Student: What is the target here, and what do we start from?

Tutor: The target is Enhancer of rudimentary homolog 1 from Schizosaccharomyces, and the binder is an antibody Fv, a heavy-chain and a light-chain variable domain. Residues are numbered sequentially along each chain.

Target sequence: MSPPPAESHIILLIQQGSDPKTRIWSDHCSLRSAIEYIVGVYQTNQAVSEKESIDVSRFFNFFDEIYDCVPLVYDRHFRAYIPHEKQWLLHHAQEYLTAARQIP

Starting binder sequence: VH: QVQLVQSGAEVKKPGSSVKVSCKASGGNFSNLAISWVRQAPGQGLEWMGGIIPLLGTANYAQKFQGRVTITADESTSTAYMELSSLRSEDTAVYYCARLQLIVRLRSGTSFWYIDIWGQGTTVTVSS VL: QSALTQPASVSASPGQSITISCTGTSSDVGDYYDVSWYQQHPGKAPKLLIFDVSKRPSGVSHRFSGSKSGNTASLTISGLQAEDEADYYCSSDTDDELQVFGTGTKVTVL

Structure prediction before any mutation:
């Protein structure tokens, strides 16, 4: 039985305001972990409890208003971090939020 | 709509090199990966390698390691594949192709697939 | 690395359904890896038919469907039409190589 391939590591660059000194990074062992992180950022900043349904439109609007959000996704074939647009990450987050109402 | 347009047919002698170009139009070249695939007459498809133009990072099939060089020029939206030490069995149609990436949310695994193919470049190696 | 195994040819009459197999290993076609399918008419470049095992890009007929079980992927063409006469290739990835193609299947419409 072959071992599963390694999950894609993600470096997430977030800058909430225009001051470059507010730019931070975080690292995540998977896309799922990175999404859970930005969902947590949204919930904390919008005072949404973990038990509440998340309105996808409000989630998108929140991240549209921050200055920048760049996921860097490690690719095992090219051995490099590939930058993706913010909308790419948000659409995967929508997939996560939809699936959270279903048994995996 | 993205299109990939390749350079014209080539006739080469054994031992020489060939460099095929692939120009992308109608889209953002630097955020995508370009793959090279060849097909010998009457044979199947064979992956040769690929490149991410933004990063200049290339990955090569083991069979071609050391003979193939894949590069890109972001300013002209053009990728290149150079194959050296040509032999008669290198006679083939060479395709460039645009790769798309899917990262699966549940498993965390990723894969690449080809969504757009160039028209092909015939390379004939004969003495 | 070995090419993925496909039948060399498959034929059927118009309106019938056919299934093309693509057999690999747990390290390419298996549970953790993915499969795409390409159609190639004579003298033409291939085109994408199916990706992510079973997804159809915009413009591909619903007559084409894909599935996978174990180390075998399948492409099914229902309601076979004359224009379906072509070569069909599966492709998968491995940890080391971005793509590995199948041996190809020639579909003939009788």
């Amino acid at each position: 039985m072959s071992p599963p391939p390694a999950e894609s590591h993600i470096i997430l660059l977030i800058q909430q305001g225009s001051d470059p000194k507010t730019r931070i990074w975080s690292d995540h062992c998977s896309l799922r972990s990175a999404i859970e992180y930005i969902v947590g950022v949204y919930q904390t900043n919008q005072a949404v409890s973990e038990k509440e349904s998340i309105d996808v439109s409000r989630f998108f609007n929140f991240f549209d208003e921050i200055y920048d959000c760049v996921p860097l996704v490690y690719d095992r074939h090219f051995r490099a971090y590939i930058p993706h647009e913010k909308q790419w990450l948000l659409h995967h987050a929508q997939e996560y939020l939809t699936a959270a109402r279903q048994i995996p | 709509q993205v299109q990939l347009v390749q350079s014209g047919a080539e006739v080469k002698k054994p031992g020489s090199s060939v460099k095929v170009s692939c120009k992308a139009s109608g889209g953002n070249f630097s955020n995508l990966a370009i793959s090279w695939v060849r097909q010998a007459p009457g044979q199947g498809l064979e992956w040769m390698g690929g490149i991410i133009p933004l990063l200049g990072t290339a990955n090569y099939a083991q069979k071609f390691q050391g003979r193939v060089t894949i590069t890109a020029d972001e300013s002209t939206s053009t990728a290149y594949m150079e194959l050296s030490s040509l032999r008669s069995e290198d006679t083939a149609v060479y395709y460039c192709a645009r790769l798309q990436l899917i990262v699966r949310l549940r498993s965390g695994t990723s894969f690449w697939y080809i969504d757009i193919w160039g028209q092909g470049t015939t390379v004939t190696v004969s003495s | 690395q070995s090419a993925l195994t496909q039948p060399a040819s498959v034929s059927a009459s118009p309106g019938q359904s056919i299934t093309i197999s693509c057999t690999g290993t747990s390290s390419d076609v298996g549970d953790y890896y993915d499969v795409s399918w390409y159609q190639q008419h004579p003298g033409k470049a291939p085109k994408l038919l199916i990706f992510d095992v079973s997804k159809r890009p915009s413009g591909v007929s619903h007559r084409f469907s894909g599935s996978k079980s174990g180390n075998t992927a399948s492409l099914t063409i229902s309601g076979l039409q004359a224009e379906d006469e072509a070569d069909y290739y599966c492709s998968s990835d491995t940890d080391d190589e971005l793509q590995v193609f199948g041996t190809g299947t020639k579909v003939t419409v009788l």

Student: Where does the binder sit?

Tutor: On a mixed surface. The target offers a flexible, proline-rich start (Met1 to Ser8), a loop at Arg76, His77 and Phe78, a strand with Ile82 and Pro83, and helix residues including Leu31, Arg32, Trp88 and Glu95. Heavy-chain CDR-H3 spans much of this, CDR-H2 covers Phe78 and the strand, and the light chain reaches the prolines and the Arg76 loop. All of these structures and outcomes are computed, not measured, so read every binding effect as a prediction.

Student: The first candidate combines heavy-chain W112I with light-chain Y32L. How does it do?

Tutor: It ranks far lower, so the starting design stays. In CDR-H3, heavy-chain Trp112 hydrogen-bonds to target Asp75 and packs against Asp75, Phe78 and Ile82. Light-chain Tyr32, in CDR-L1, lies on Pro4 and Pro5. With both swaps, the model can no longer place the binder with confidence. Ile has neither the aromatic surface nor the hydrogen-bonding group of Trp, which may matter here, but the two swaps can't be separated.

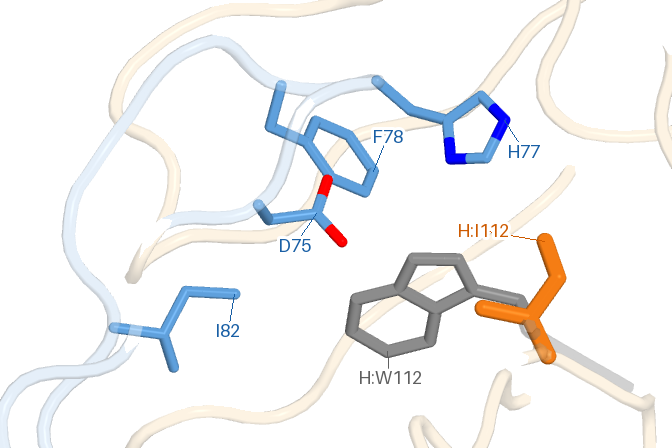
Heavy-chain W112I near target Asp75, His77, Phe78 and Ile82, laid onto the earlier design's pose, with the old side chain gray, the new one orange and the target blue. Here and below, any dashes link polar atoms that lie close in one sampled model; the text follows the consensus of the predictions, so the two can differ.

Student: Next, heavy-chain G50N in CDR-H2 with light-chain S27N in CDR-L1?

Tutor: Predicted affinity is far lower, and the best design so far is unchanged. Gly50 only grazes target Phe78, and Ser27 only grazes Ser2. The candidate has no trustworthy docked position. One possibility is that Asn adds polar bulk beside greasy Phe78.

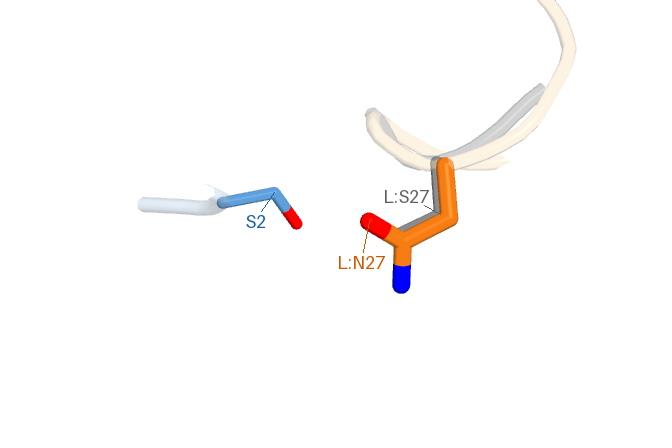
Light-chain S27N near target Ser2, laid onto the earlier design's pose.

Student: What about two small trims on the heavy chain, I51V in CDR-H2 and S110A in CDR-H3?

Tutor: This candidate is predicted to bind far more weakly and is set aside. Ile51 makes only slight contact with Phe78, while the backbone of Ser110 hydrogen-bonds to Arg76. The modelled complex again loses its confident placement. An Ala backbone could still make that bond in principle, so the contacts don't explain so large a drop.

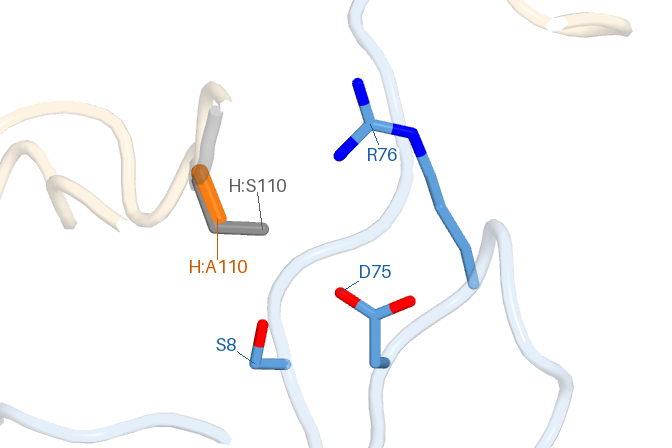
Heavy-chain S110A near target Ser8, Asp75 and Arg76, laid onto the earlier design's pose.

Student: And heavy-chain L55F with heavy-chain R106K?

Tutor: The pair is predicted to weaken binding greatly, so the starting design remains the reference. Leu55, in CDR-H2, skims Ala80, Tyr81 and Ile82; Arg106, in CDR-H3, has no lasting target contact. Neither swap is drastic, since Phe stays hydrophobic and Lys stays positive. Yet the pose becomes unreliable, and the contacts don't say why.

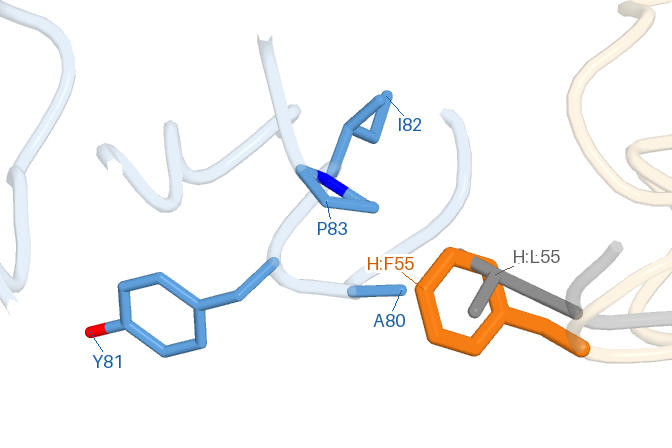
Heavy-chain L55F near target Ala80, Tyr81, Ile82 and Pro83.

Student: Heavy-chain G50N returns, this time with light-chain D95F. Does the new partner matter?

Tutor: Not enough to rescue it: the candidate ranks far lower and is not kept. Light-chain Asp95, in CDR-L3, lightly touches Arg76 and His77. Phe removes a negative charge close to positive Arg76, which may hurt. G50N has now failed with two partners, which raises suspicion about it without proving its guilt.

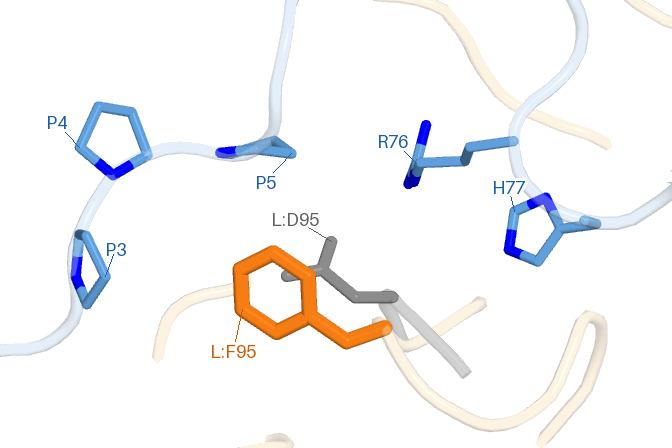
Light-chain D95F near target Pro3, Pro4, Pro5, Arg76 and His77, laid onto the earlier design's pose.

Student: Now heavy-chain A58T in CDR-H2 and heavy-chain G108L in CDR-H3.

Tutor: Expected affinity is much reduced, and the best design so far holds. Ala58 just brushes Phe78. Gly108 forms a backbone-to-backbone hydrogen bond with Ser8 in the target's tail. No dependable pose survives the pair; Leu's bulk may disturb that close backbone pairing.

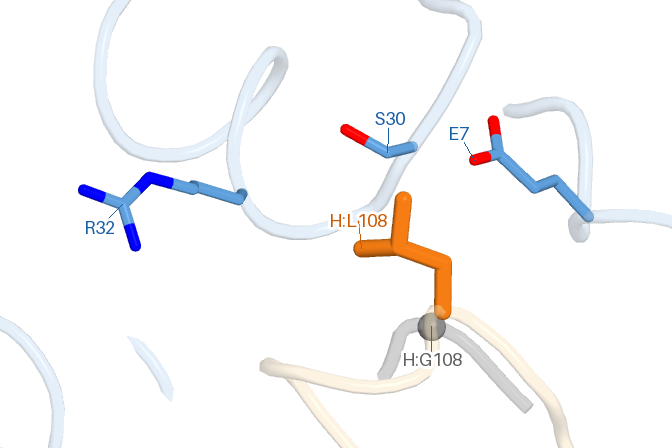
Heavy-chain G108L near target Glu7, Ser30 and Arg32.

Student: The next candidate has heavy-chain V103Y and light-chain Y32P. What happens?

Tutor: It ranks higher and becomes the best design so far, so both swaps carry forward. In CDR-H3, Val103 packs on Leu31 and Trp88, and Tyr103 keeps both contacts. Light-chain Pro32 gives up Tyr32's steady packing on Pro4 and Pro5, while heavy-chain Leu105 newly reaches Ile35. A plausible reason is that Tyr offers a larger aromatic face to Trp88, though the gain belongs to the pair.

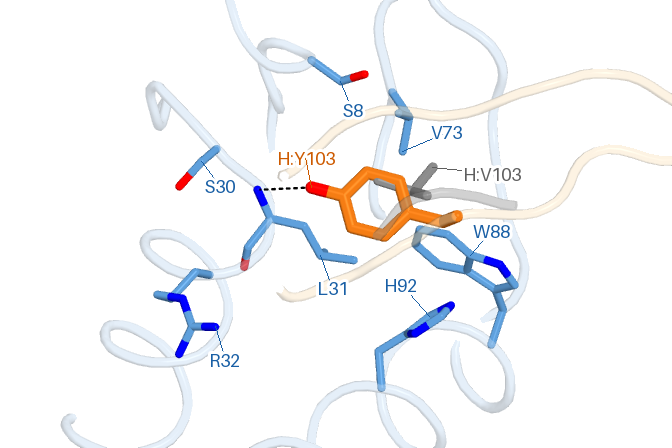
Heavy-chain V103Y near target Ser8, Ser30, Leu31, Arg32, Val73, Trp88 and His92.

Student: On that new background, heavy-chain G108L is tried again, with light-chain D96N in CDR-L3.

Tutor: This one is predicted to bind more weakly, so the best design so far stands. Here the pose holds: Leu108 has a backbone pairing with Glu7 and packs on Glu7, Ser30 and Arg32, and Leu105 and Arg106 gain backbone hydrogen bonds to Arg32. Asp96 and Asn96 alike barely meet His77. More contacts don't mean a better rank; perhaps greasy Leu is poorly matched to such polar neighbors.

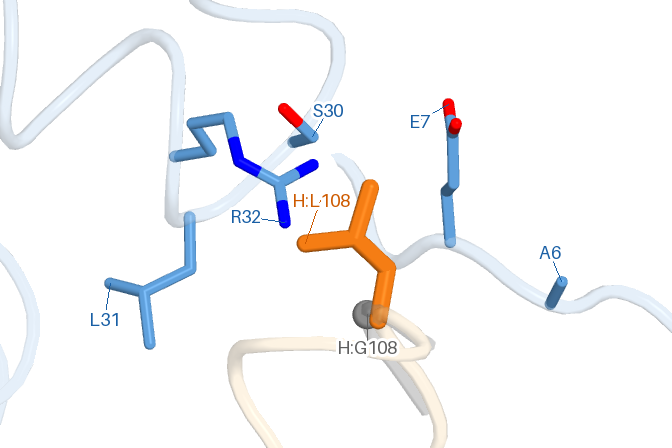
Heavy-chain G108L near target Ala6, Glu7, Ser30, Leu31 and Arg32.

Student: Then heavy-chain W112R with light-chain D93W?

Tutor: Predicted affinity is far lower, and nothing is carried forward. Trp112 again gives up its hydrogen bond to Asp75 and its packing on Phe78 and Ile82. Light-chain Asp93, in CDR-L3, has a salt bridge with Arg76, which uncharged Trp cannot make. The binder's placement is no longer credible. Losing the aromatic ring, the salt bridge, or both could be to blame.

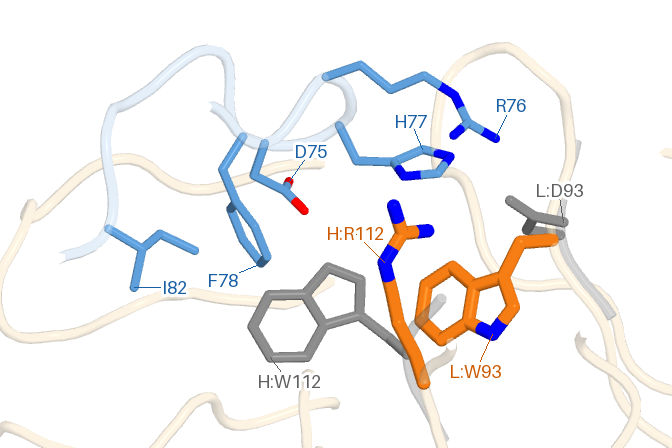
Heavy-chain W112R and light-chain D93W near target Asp75, Arg76, His77, Phe78 and Ile82, laid onto the earlier design's pose.

Student: Two more CDR-H3 swaps: heavy-chain L101N and S107W.

Tutor: Together they are predicted to strengthen binding, and both join the best design so far. Oddly, the direct contacts hardly change: residue 101 still grazes Asp75 and His84, and residue 107 still grazes Glu7. Elsewhere, Thr109 and the backbone of Ser110 gain hydrogen bonds to Arg76, and light-chain Pro32 packs on Pro4, while Leu105 loses Ile35. Polar Asn may suit the polar pair beside it better than Leu does.

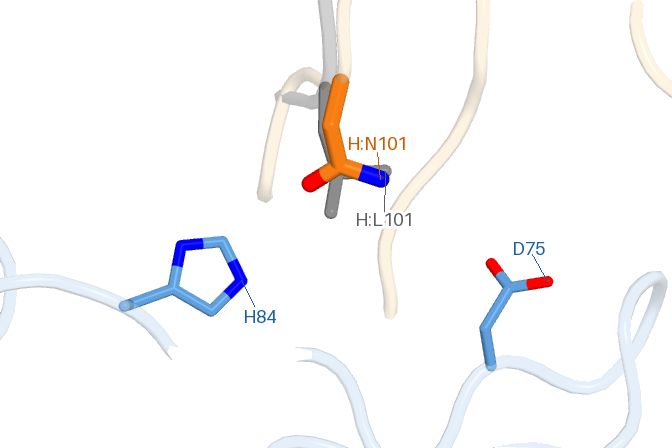
Heavy-chain L101N near target Asp75 and His84.

Student: What about heavy-chain S110L with light-chain L98Q?

Tutor: Predicted affinity is about the same, so the swaps aren't adopted. Leu110 trades the backbone bond to Arg76 for packing on Val73, Asp75, Ile82 and His84. In CDR-L3, Gln98 drops Leu98's packing on His77 and Phe78, as expected of a more polar side chain. Asn101 also gains a hydrogen bond to His84, and Trp112 packs on His77. Gains and losses may simply offset each other.

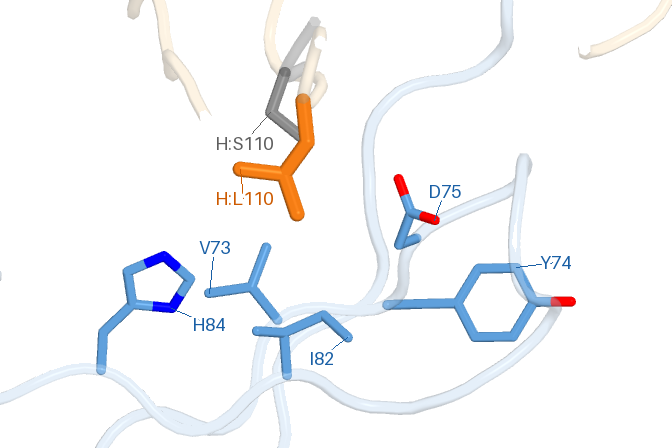
Heavy-chain S110L near target Val73, Tyr74, Asp75, Ile82 and His84.

Student: Heavy-chain N101E puts a negative charge near Asp75. How does it fare alongside light-chain D96T?

Tutor: The candidate ranks higher, and both swaps enter the best design so far. Glu101 does sit close to like-charged Asp75, normally a drawback, but it also hydrogen-bonds to His84, which may compensate. Light-chain Thr96 touches His77 as slightly as Asp96 does. Leu55 now packs on Ile82 too, so the credit stays shared.

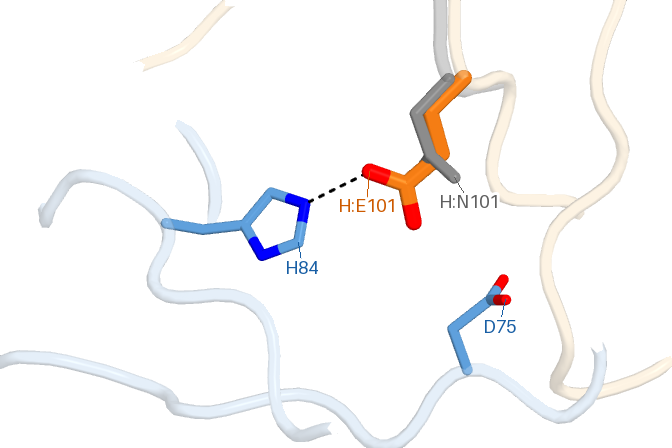
Heavy-chain N101E near target Asp75 and His84.

Student: Next come two light-chain swaps, P32R and D95E.

Tutor: They leave the predicted binding about level, and the best design so far is kept. Arg32 only grazes Pro5, where Pro32 packs on it. Glu95 keeps the negative charge of Asp95 and its light touch on Arg76 and His77, adding a graze of Pro5. Keeping that charge may be why little changes.

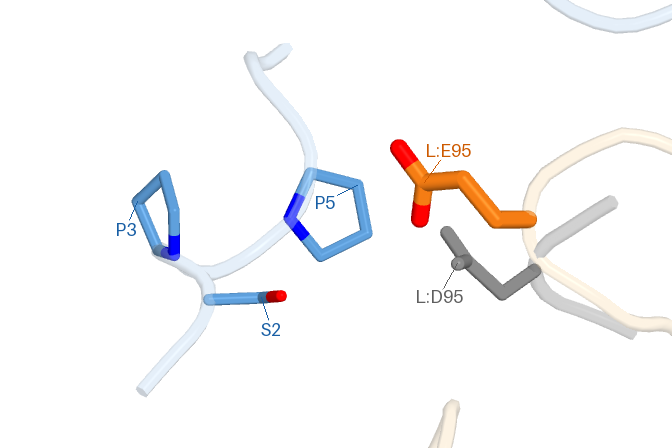
Light-chain D95E near target Ser2, Pro3 and Pro5.

Student: Last, heavy-chain L55Y with heavy-chain F111L?

Tutor: The pair is expected to reduce affinity, so it is dropped. Tyr55's side chain hydrogen-bonds to the backbone of Tyr81 and packs on Ile82 and Pro83, more than Leu55 does. Meanwhile, Leu111 loses Phe111's light contact with Pro5 and Arg76, and Glu101 moves away from Asp75. The contacts don't settle why the rank falls.

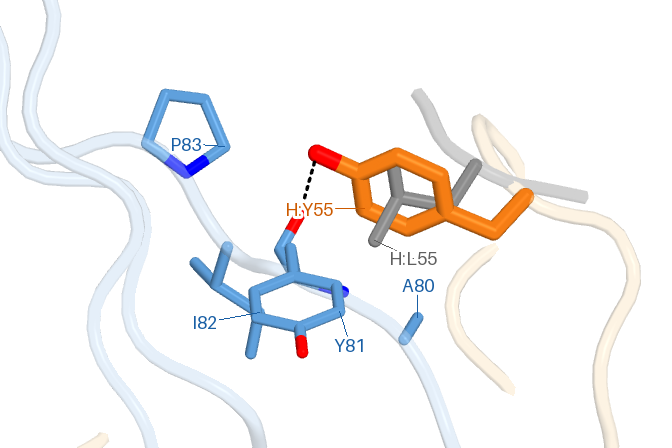
Heavy-chain L55Y near target Ala80, Tyr81, Ile82 and Pro83.

Student: So which design finishes on top?

Tutor: The one carrying heavy-chain V103Y, L101E and S107W with light-chain Y32P and D96T. It ranks far higher than the start, and its modelled interface is confident.

Final binder sequence: VH: QVQLVQSGAEVKKPGSSVKVSCKASGGNFSNLAISWVRQAPGQGLEWMGGIIPLLGTANYAQKFQGRVTITADESTSTAYMELSSLRSEDTAVYYCARLQEIYRLRWGTSFWYIDIWGQGTTVTVSS VL: QSALTQPASVSASPGQSITISCTGTSSDVGDPYDVSWYQQHPGKAPKLLIFDVSKRPSGVSHRFSGSKSGNTASLTISGLQAEDEADYYCSSDTDTELQVFGTGTKVTVL

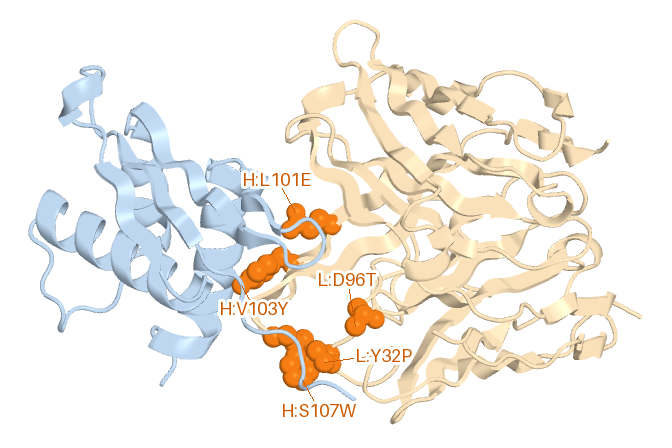
The whole final complex, target pale blue and binder pale orange, with side chains that differ from the start as orange spheres.

Student: What does this target want from a binder, then?

Tutor: The predictions favor a large aromatic at heavy-chain 112, where Trp meets Asp75, Phe78 and Ile82; both replacements rank far lower, though each came with a partner. They favor Tyr at 103 against Leu31 and Trp88, and a polar or acidic side chain at 101 near His84, despite Asp75. Gly is the safer choice at 50 and 108, since the larger side chains tried there always come in losing pairs. Leu at 55 looks preferable to Phe or Tyr, with the same doubt.

On the light chain, they favor keeping Asp93 for its salt bridge with Arg76, and an acidic residue at 95. Position 32 is forgiving: Pro sits in the top design, and Arg does about as well. Above all, avoid judging a swap by contact count, because some candidates gain contacts and still rank lower.